# Nanobody variants against a bacterial DUF1844 protein

The target is a bacterial DUF1844 domain-containing protein.

Target sequence: MSDAKNREELPPPGSPPELPTLDFSTFVLSIIGSAYVHLGDAPSPDGREEQNLILAHQDIDLLSLLQEKTKGNLSGDEERLLEQALYDLRMRYLEVSKRS

Starting nanobody, numbered sequentially rather than by an antibody scheme: QVQLVESGGGMVQPGGSLRLSCAASGFTFRKYYMSWVRRAPGKGPEWVSTILLSPILTDYADSVKGRFTISRDNAKNTLYLQMNSLKPEDTALYYCAKTYPPYPNVFDYWGQGTQVTVSS

This is the structural model for those sequences.
């Protein structure tokens, strides 16, 4: 691991990249990412590819809960993101769960 | 070793278009979220767009929605940003960033960037 001042491709140490402001879409994308990790479609933060279908199901349930609790309070783009995410993740969950 | 090389920047007039490319190597490209981040003069970095593993799962900053389109070609290990209806406020150094899964706003690698200048 190296810090920013040892890489010419990174911002200077006195002005490292700041994380973007968290908004609803970014929050949803983080849960989608957790679901993909637990499905085995993306590596975990430590670089391992591990599947945990119990936790994948929980991540999908969290997105479903968010959809229910935010009904009527989302922009069109936020609503579409959540709808598309739930569709994709539920299909992936079914596909992964059918494999031995 | 992870490498990200941006290209496609240049000078354009307001209302013009540019297509940025980012060639990726050193990791399994198709398994990572990829993002575009920009840095305007005198400002900190601003997130522009992220594409997830599914090509229909994309997100954009409000300032670029409807004008910019992120895409990826997993066979070529390449990330793209199509920028239309460019405005002077889009002037910035644009760099692609490898996104730390599962967090779309946490970046562990980025390139040197490609300059986009929008002026009359």
């Amino acid at each position: 691991m190296s810090d920013a001042k040892n890489r010419e491709e990174l911002p200077p140490p006195g002005s490292p990249p700041e994380l973007p402001t968290l908004d609803f879409s970014t929050f949803v994308l983080s849960i989608i990412g957790s679901a993909y990790v637990h499905l085995g479609d993306a590596p975990s933060p430590d670089g391992r590819e591990e599947q945990n279908l119990i936790l994948a199901h929980q991540d999908i349930d969290l997105l479903s809960l968010l959809q229910e609790k935010t009904k009527g309070n989302l922009s069109g783009d936020e609503e579409r993101l959540l709808e598309q995410a739930l569709y994709d993740l539920r299909m992936r969950y079914l596909e992964v769960s059918k494999r031995s | 070793q992870v490498q990200l090389v941006e290209s496609g920047g240049g000078m354009v007039q307001p209302g013009g278009s540019l297509r940025l490319s980012c060639a990726a190597s050193g990791f399994t490209f198709r398994k990572y979220y990829m993002s575009w981040v920009r840095r305007a003069p005198g400002k900190g970095p601003e997130w522009v767009s992220t594409i997830l593993l599914s090509p229909i799962l994309t997100d954009y900053a409000d300032s670029v929605k409807g004008r910019f389109t992120i895409s990826r070609d997993n066979a070529k290990n390449t990330l793209y940003l199509q920028m239309n209806s460019l405005k002077p406020e889009d002037t910035a150094l644009y760099y692609c960033a490898k996104t730390y899964p599962p967090y779309p706003n946490v970046f562990d690698y980025w390139g040197q960037g490609t300059q986009v200048t929008v002026s009359s």

All structures and substitution effects described here come from computational prediction, not from measurement.

## CDR2 and the target helices

The first mutant carries L57R in CDR2, and it is disfavored by the calculation. In the starting design, Leu57 rests against Gln84 and Ala85 of a target helix. A long, charged arginine may suit that spot less well than a nonpolar leucine, but the mutant cannot be placed reliably on the target, so its contacts are unknown. The starting design remains the baseline.

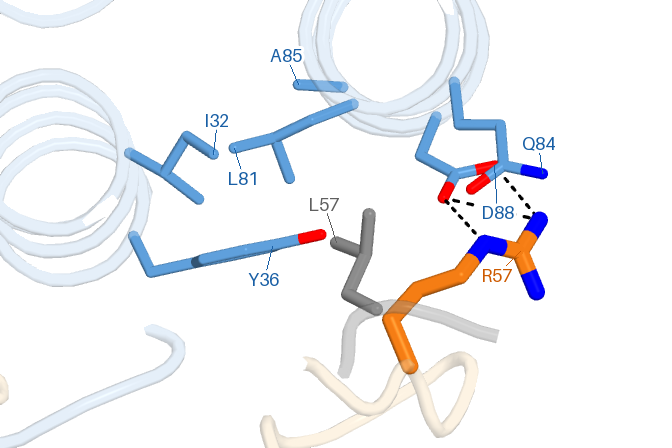
L57R near target Gln84, Ala85 and Asp88, with the old side chain in gray, the new one in orange and target residues in blue. The close-ups each come from a single predicted structure, whose polar contacts are dashed; some don't hold up in repeat predictions, and the text doesn't count them.

For S54G, also in CDR2, the predicted effect is negative. Ser54 only grazes target Tyr36 and Asp88. Glycine removes the hydroxyl and may loosen the loop, though there is no dependable model of the mutant complex to confirm either explanation. Serine stays.

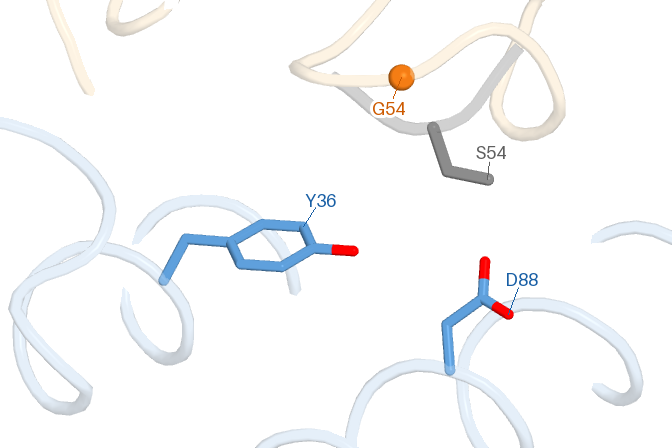
S54G beside target Tyr36 and Asp88.

L53M, one position earlier, is predicted to be harmless but no help. Leu53 lies against target Tyr36 and Asp41. Methionine is similarly sized and nonpolar, so it might serve the same purpose, but its placement is uncertain. The baseline is unchanged.

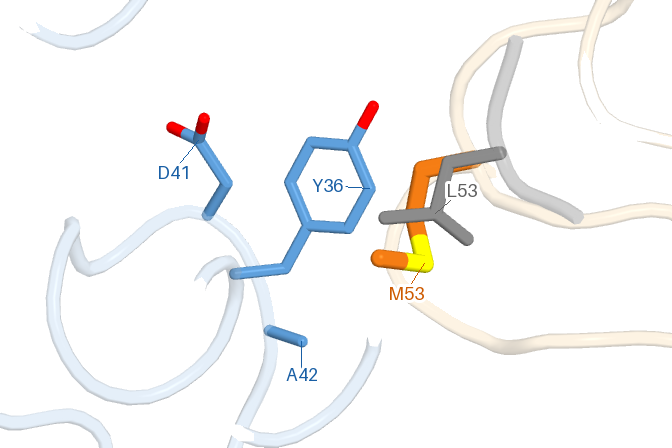
L53M with target Tyr36, Asp41 and Ala42.

Proline at the same site, L53P, makes little predicted difference. It replaces the leucine that meets target Tyr36 and Asp41 with a short, rigid ring, and again no trustworthy arrangement emerges. The position may be tolerant, although two unresolved complexes are weak evidence. Leu53 is retained.

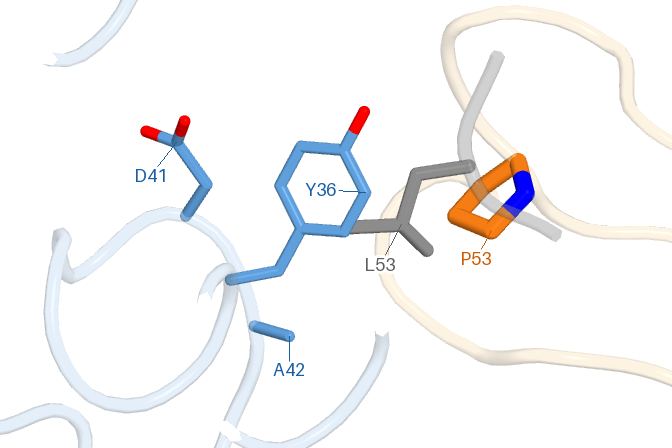
L53P with target Tyr36, Asp41 and Ala42.

The CDR2 substitution I56R is predicted to improve binding. Ile56 hardly reaches target Gln84, whereas Arg56 forms a salt bridge with Asp88 on the same helix. Binder Ser54 also gains a hydrogen bond to Asp88, and framework Tyr95 meets target Leu10. The benefit probably comes from giving the carboxylate both a positive partner and a hydroxyl donor. I56R joins the baseline.

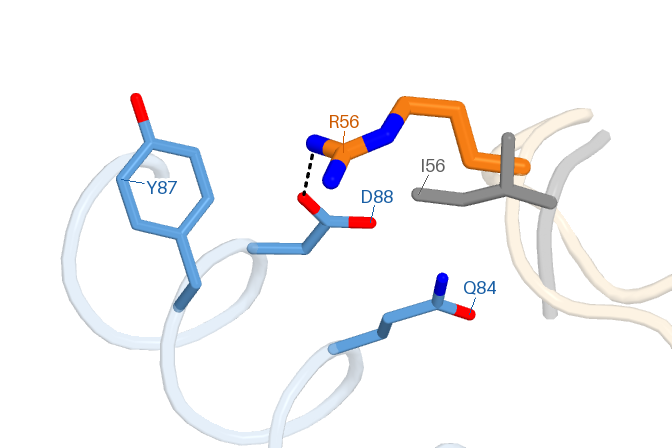
I56R alongside target Gln84, Tyr87 and Asp88.

## CDR1 and the target's helix and adjoining loop

Y32F in CDR1 is strongly favored by the calculation and is carried forward. Either ring sits against Pro43 in a target loop, so losing the hydroxyl changes little locally. Elsewhere, binder Tyr33 and Thr50 gain packing with target Leu29, and binder Tyr100 with Pro43, while binder Leu52 and Pro102 lose contact with target Tyr36 and Pro45, respectively. A less polar ring may let the interface settle differently, but the contacts do not clearly account for so large a gain.

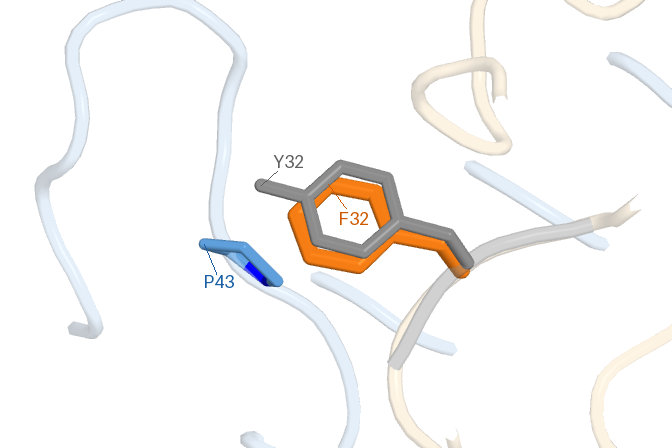
Y32F next to target Pro43.

At the neighboring position, Y33M is predicted to impair binding. Tyr33 hydrogen-bonds to the target backbone at Leu29 and Gly33 and leans on Leu29 and Tyr36, while Met33 merely brushes this helix. Among other shifts, binder Pro102 loses its backbone hydrogen bond to target Ser30. Tyrosine seems to suit the site because its ring covers nonpolar surface while its hydroxyl can reach backbone left accessible by the target's glycine. The baseline keeps Tyr33.

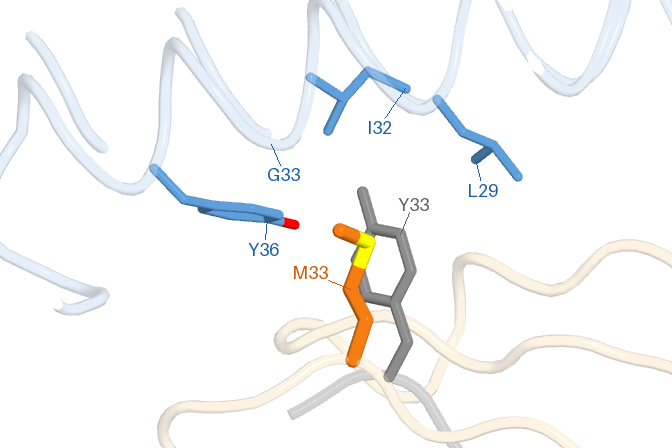
Y33M among target Leu29, Ile32, Gly33 and Tyr36.

## CDR3 and the region around target Pro45

The predicted effect of P102V in CDR3 is positive. The backbone hydrogen bond to target Ser30 persists, while packing moves from target Gly33 and Val37 to Ser34 and Pro45. Valine thus touches both the helix and the loop after it, which may explain the gain, as may release from proline's backbone constraint. The baseline now carries Y32F/I56R/P102V.

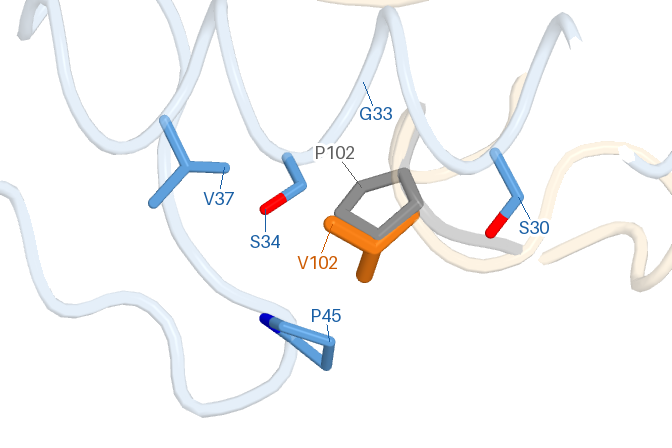
P102V with target Ser30, Gly33, Ser34, Val37 and Pro45.

Y103N, next along CDR3, is neither favored nor disfavored. Tyr103 lies against target Pro45, which the smaller, polar asparagine scarcely reaches. Aromatic rings often pair well with proline, but this particular contact appears to contribute little. The substitution is not adopted.

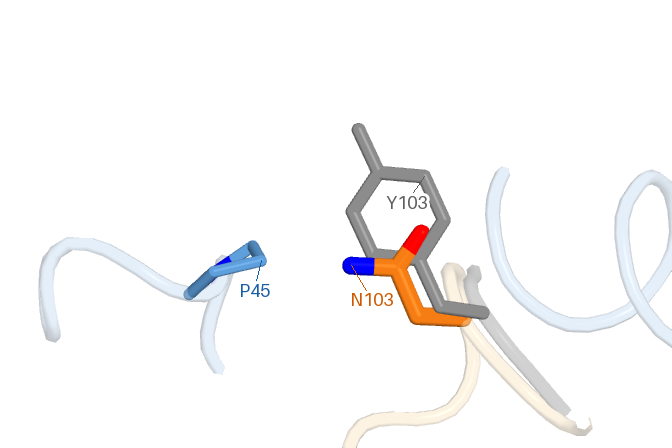
Y103N near target Pro45.

The CDR3 mutant P101H is predicted to be very harmful. Pro101 fits against target Gly33 and Ala42. Histidine keeps those contacts and adds both packing and a backbone hydrogen bond at target Pro43. However, binder Tyr100 comes away from target Pro43 and Ser44, and Tyr103 from Pro45. Proline's compact ring may hold CDR3 in a shape that matters more than the added contacts, and it stays.

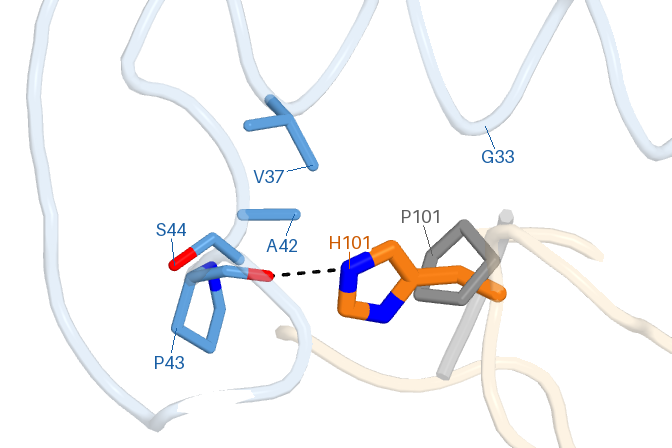
P101H amid target Gly33, Val37, Ala42, Pro43 and Ser44.

## CDR2 and CDR3 across the target surface

D59V in CDR2 has a negative predicted effect and is set aside. Asp59 makes only glancing contact with target Ser25 and Leu29, whereas valine packs against Leu29 and Leu81. That added nonpolar contact looks reasonable, so the contacts leave the result unexplained.

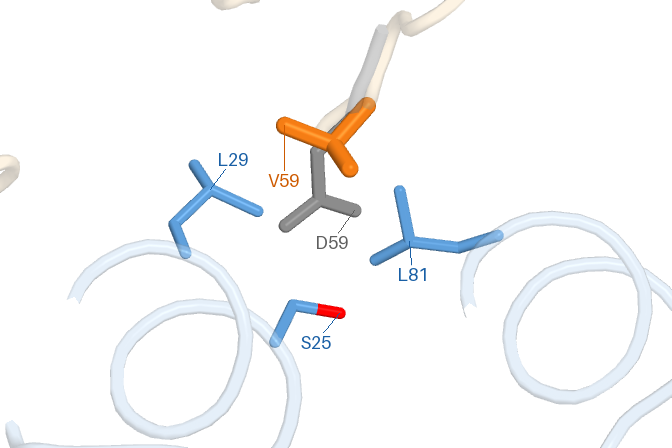
D59V facing target Ser25, Leu29 and Leu81.

In CDR3, Y100L is predicted to be roughly neutral. Tyr100 spans target Pro43, Ser44 and Pro45, while leucine finds no consistent partner. Meanwhile binder Asn105 gains contact with target Pro20, and binder Val106 with target Leu19. Either these compensate or the tyrosine's packing is dispensable, which cautions against blaming the P101H result on that packing alone. Tyr100 remains in the baseline.

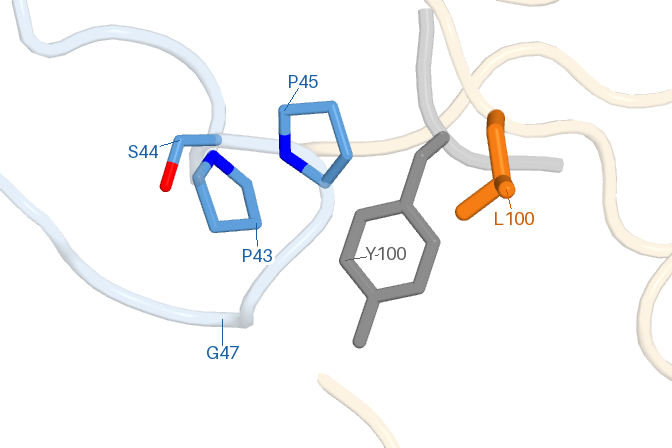
Y100L by target Pro43, Ser44, Pro45 and Gly47.

P101Q is heavily disfavored by the calculation. Glutamine meets target Pro45 in place of Gly33 and Ala42, and the nanobody shifts on the target. Binder Tyr100 loses its loop contacts, and framework Val37 comes against target Pro17. Since histidine and glutamine both fare badly, the likely need is for proline's small size, its rigidity or both. Pro101 is kept.

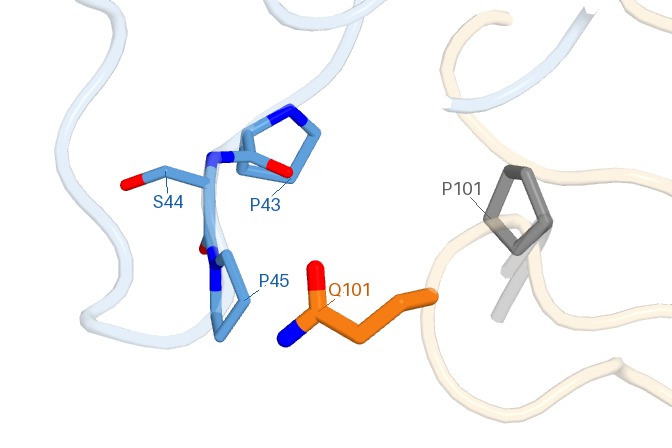
P101Q near target Pro43, Ser44 and Pro45, with the old binder superimposed on the new pose.

R56I, which restores the starting residue in CDR2, is predicted to impair binding severely. The salt bridge to target Asp88 disappears along with binder Ser54's hydrogen bond to it, leaving isoleucine just skimming target Gln84. A new contact between binder Asn105 and target Pro20 does not make up the loss. This mirrors I56R and supports the importance of pairing with Asp88, so Arg56 stays.

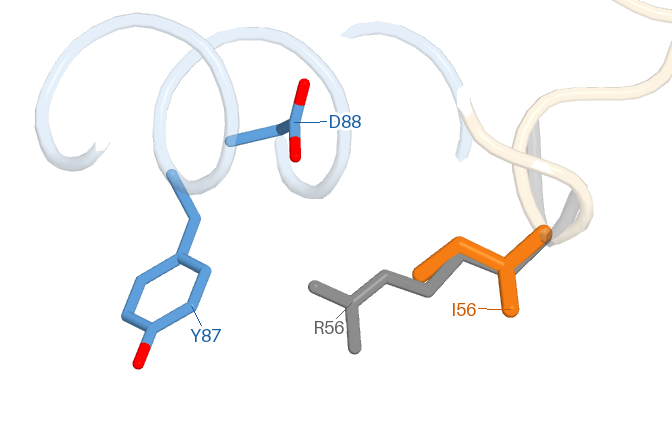
R56I beside target Tyr87 and Asp88.

With T50Y at the start of CDR2, the predicted effect is strongly negative. Both residues contact target Leu29, but in the mutant binder Asp59 lies close to target Asp77. The much larger ring may disturb the fit and bring these negative charges together. The baseline retains threonine.

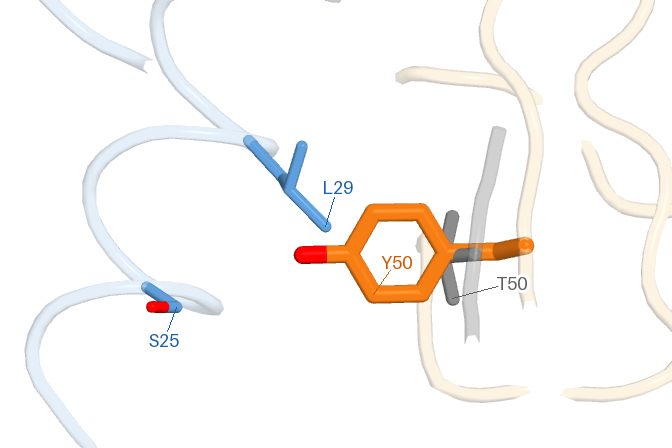
T50Y with target Ser25 and Leu29.

The CDR2 substitution L57I is predicted to be harmful and is not kept. Isoleucine preserves the packing with target Gln84 and Ala85 and also touches Asp88, while binder Asn105 gains target Pro20. Branching nearer the backbone may fit less well, or may crowd the charged Asp88 with nonpolar atoms. Together with L57R, this suggests a preference for leucine's shape as well as its chemistry.

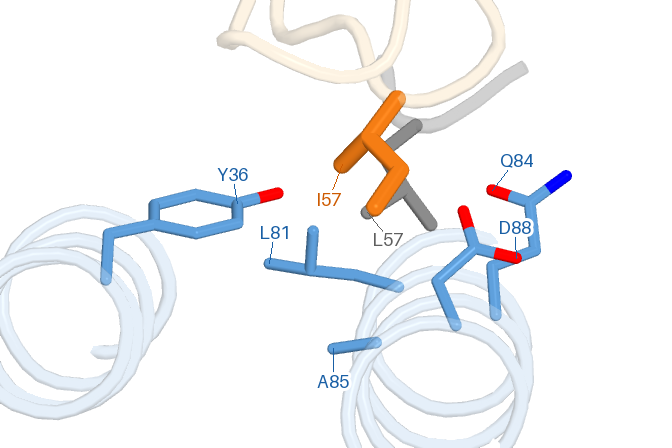
L57I among target Tyr36, Leu81, Gln84, Ala85 and Asp88.

## The whole interface

The best design carries Y32F/I56R/P102V. The calculation favors it over the start by a wide margin, and its interface is predicted with moderate confidence.

Final sequence: QVQLVESGGGMVQPGGSLRLSCAASGFTFRKFYMSWVRRAPGKGPEWVSTILLSPRLTDYADSVKGRFTISRDNAKNTLYLQMNSLKPEDTALYYCAKTYPVYPNVFDYWGQGTQVTVSS

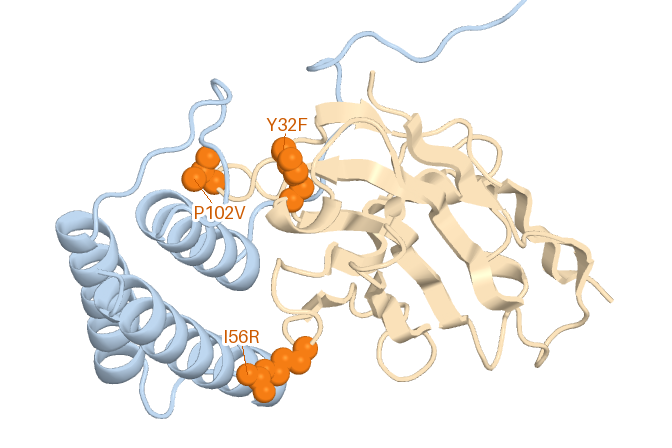
The final complex, with the target in pale blue, the binder in pale orange and the Y32F/I56R/P102V side chains as orange spheres.

At the target helix bearing Asp88, the predictions favor a positive partner, binder Arg56, supported by the Ser54 hydroxyl, with Leu57 against target Gln84 and Ala85. Along the target helix from Leu29 to Tyr36, they favor binder Tyr33, which combines a ring with hydrogen bonding, and the small Thr50. Around the adjoining target loop, they prefer nonpolar binder residues: Phe32 against target Pro43, a compact, rigid Pro101, and Val102 spanning helix and loop.

Binder positions 100 and 103, and less certainly 53, tolerate the replacements tried. The predictions argue against leaving target Asp88 unpaired, putting larger polar residues at binder position 101, or adding a bulky ring at 50. They also disfavor methionine at 33, glycine at 54, arginine or isoleucine at 57, and valine at 59. On this target, extra contacts alone are a poor guide, and the predictions appear to favor matched charges and side chains that preserve the fit of the loops.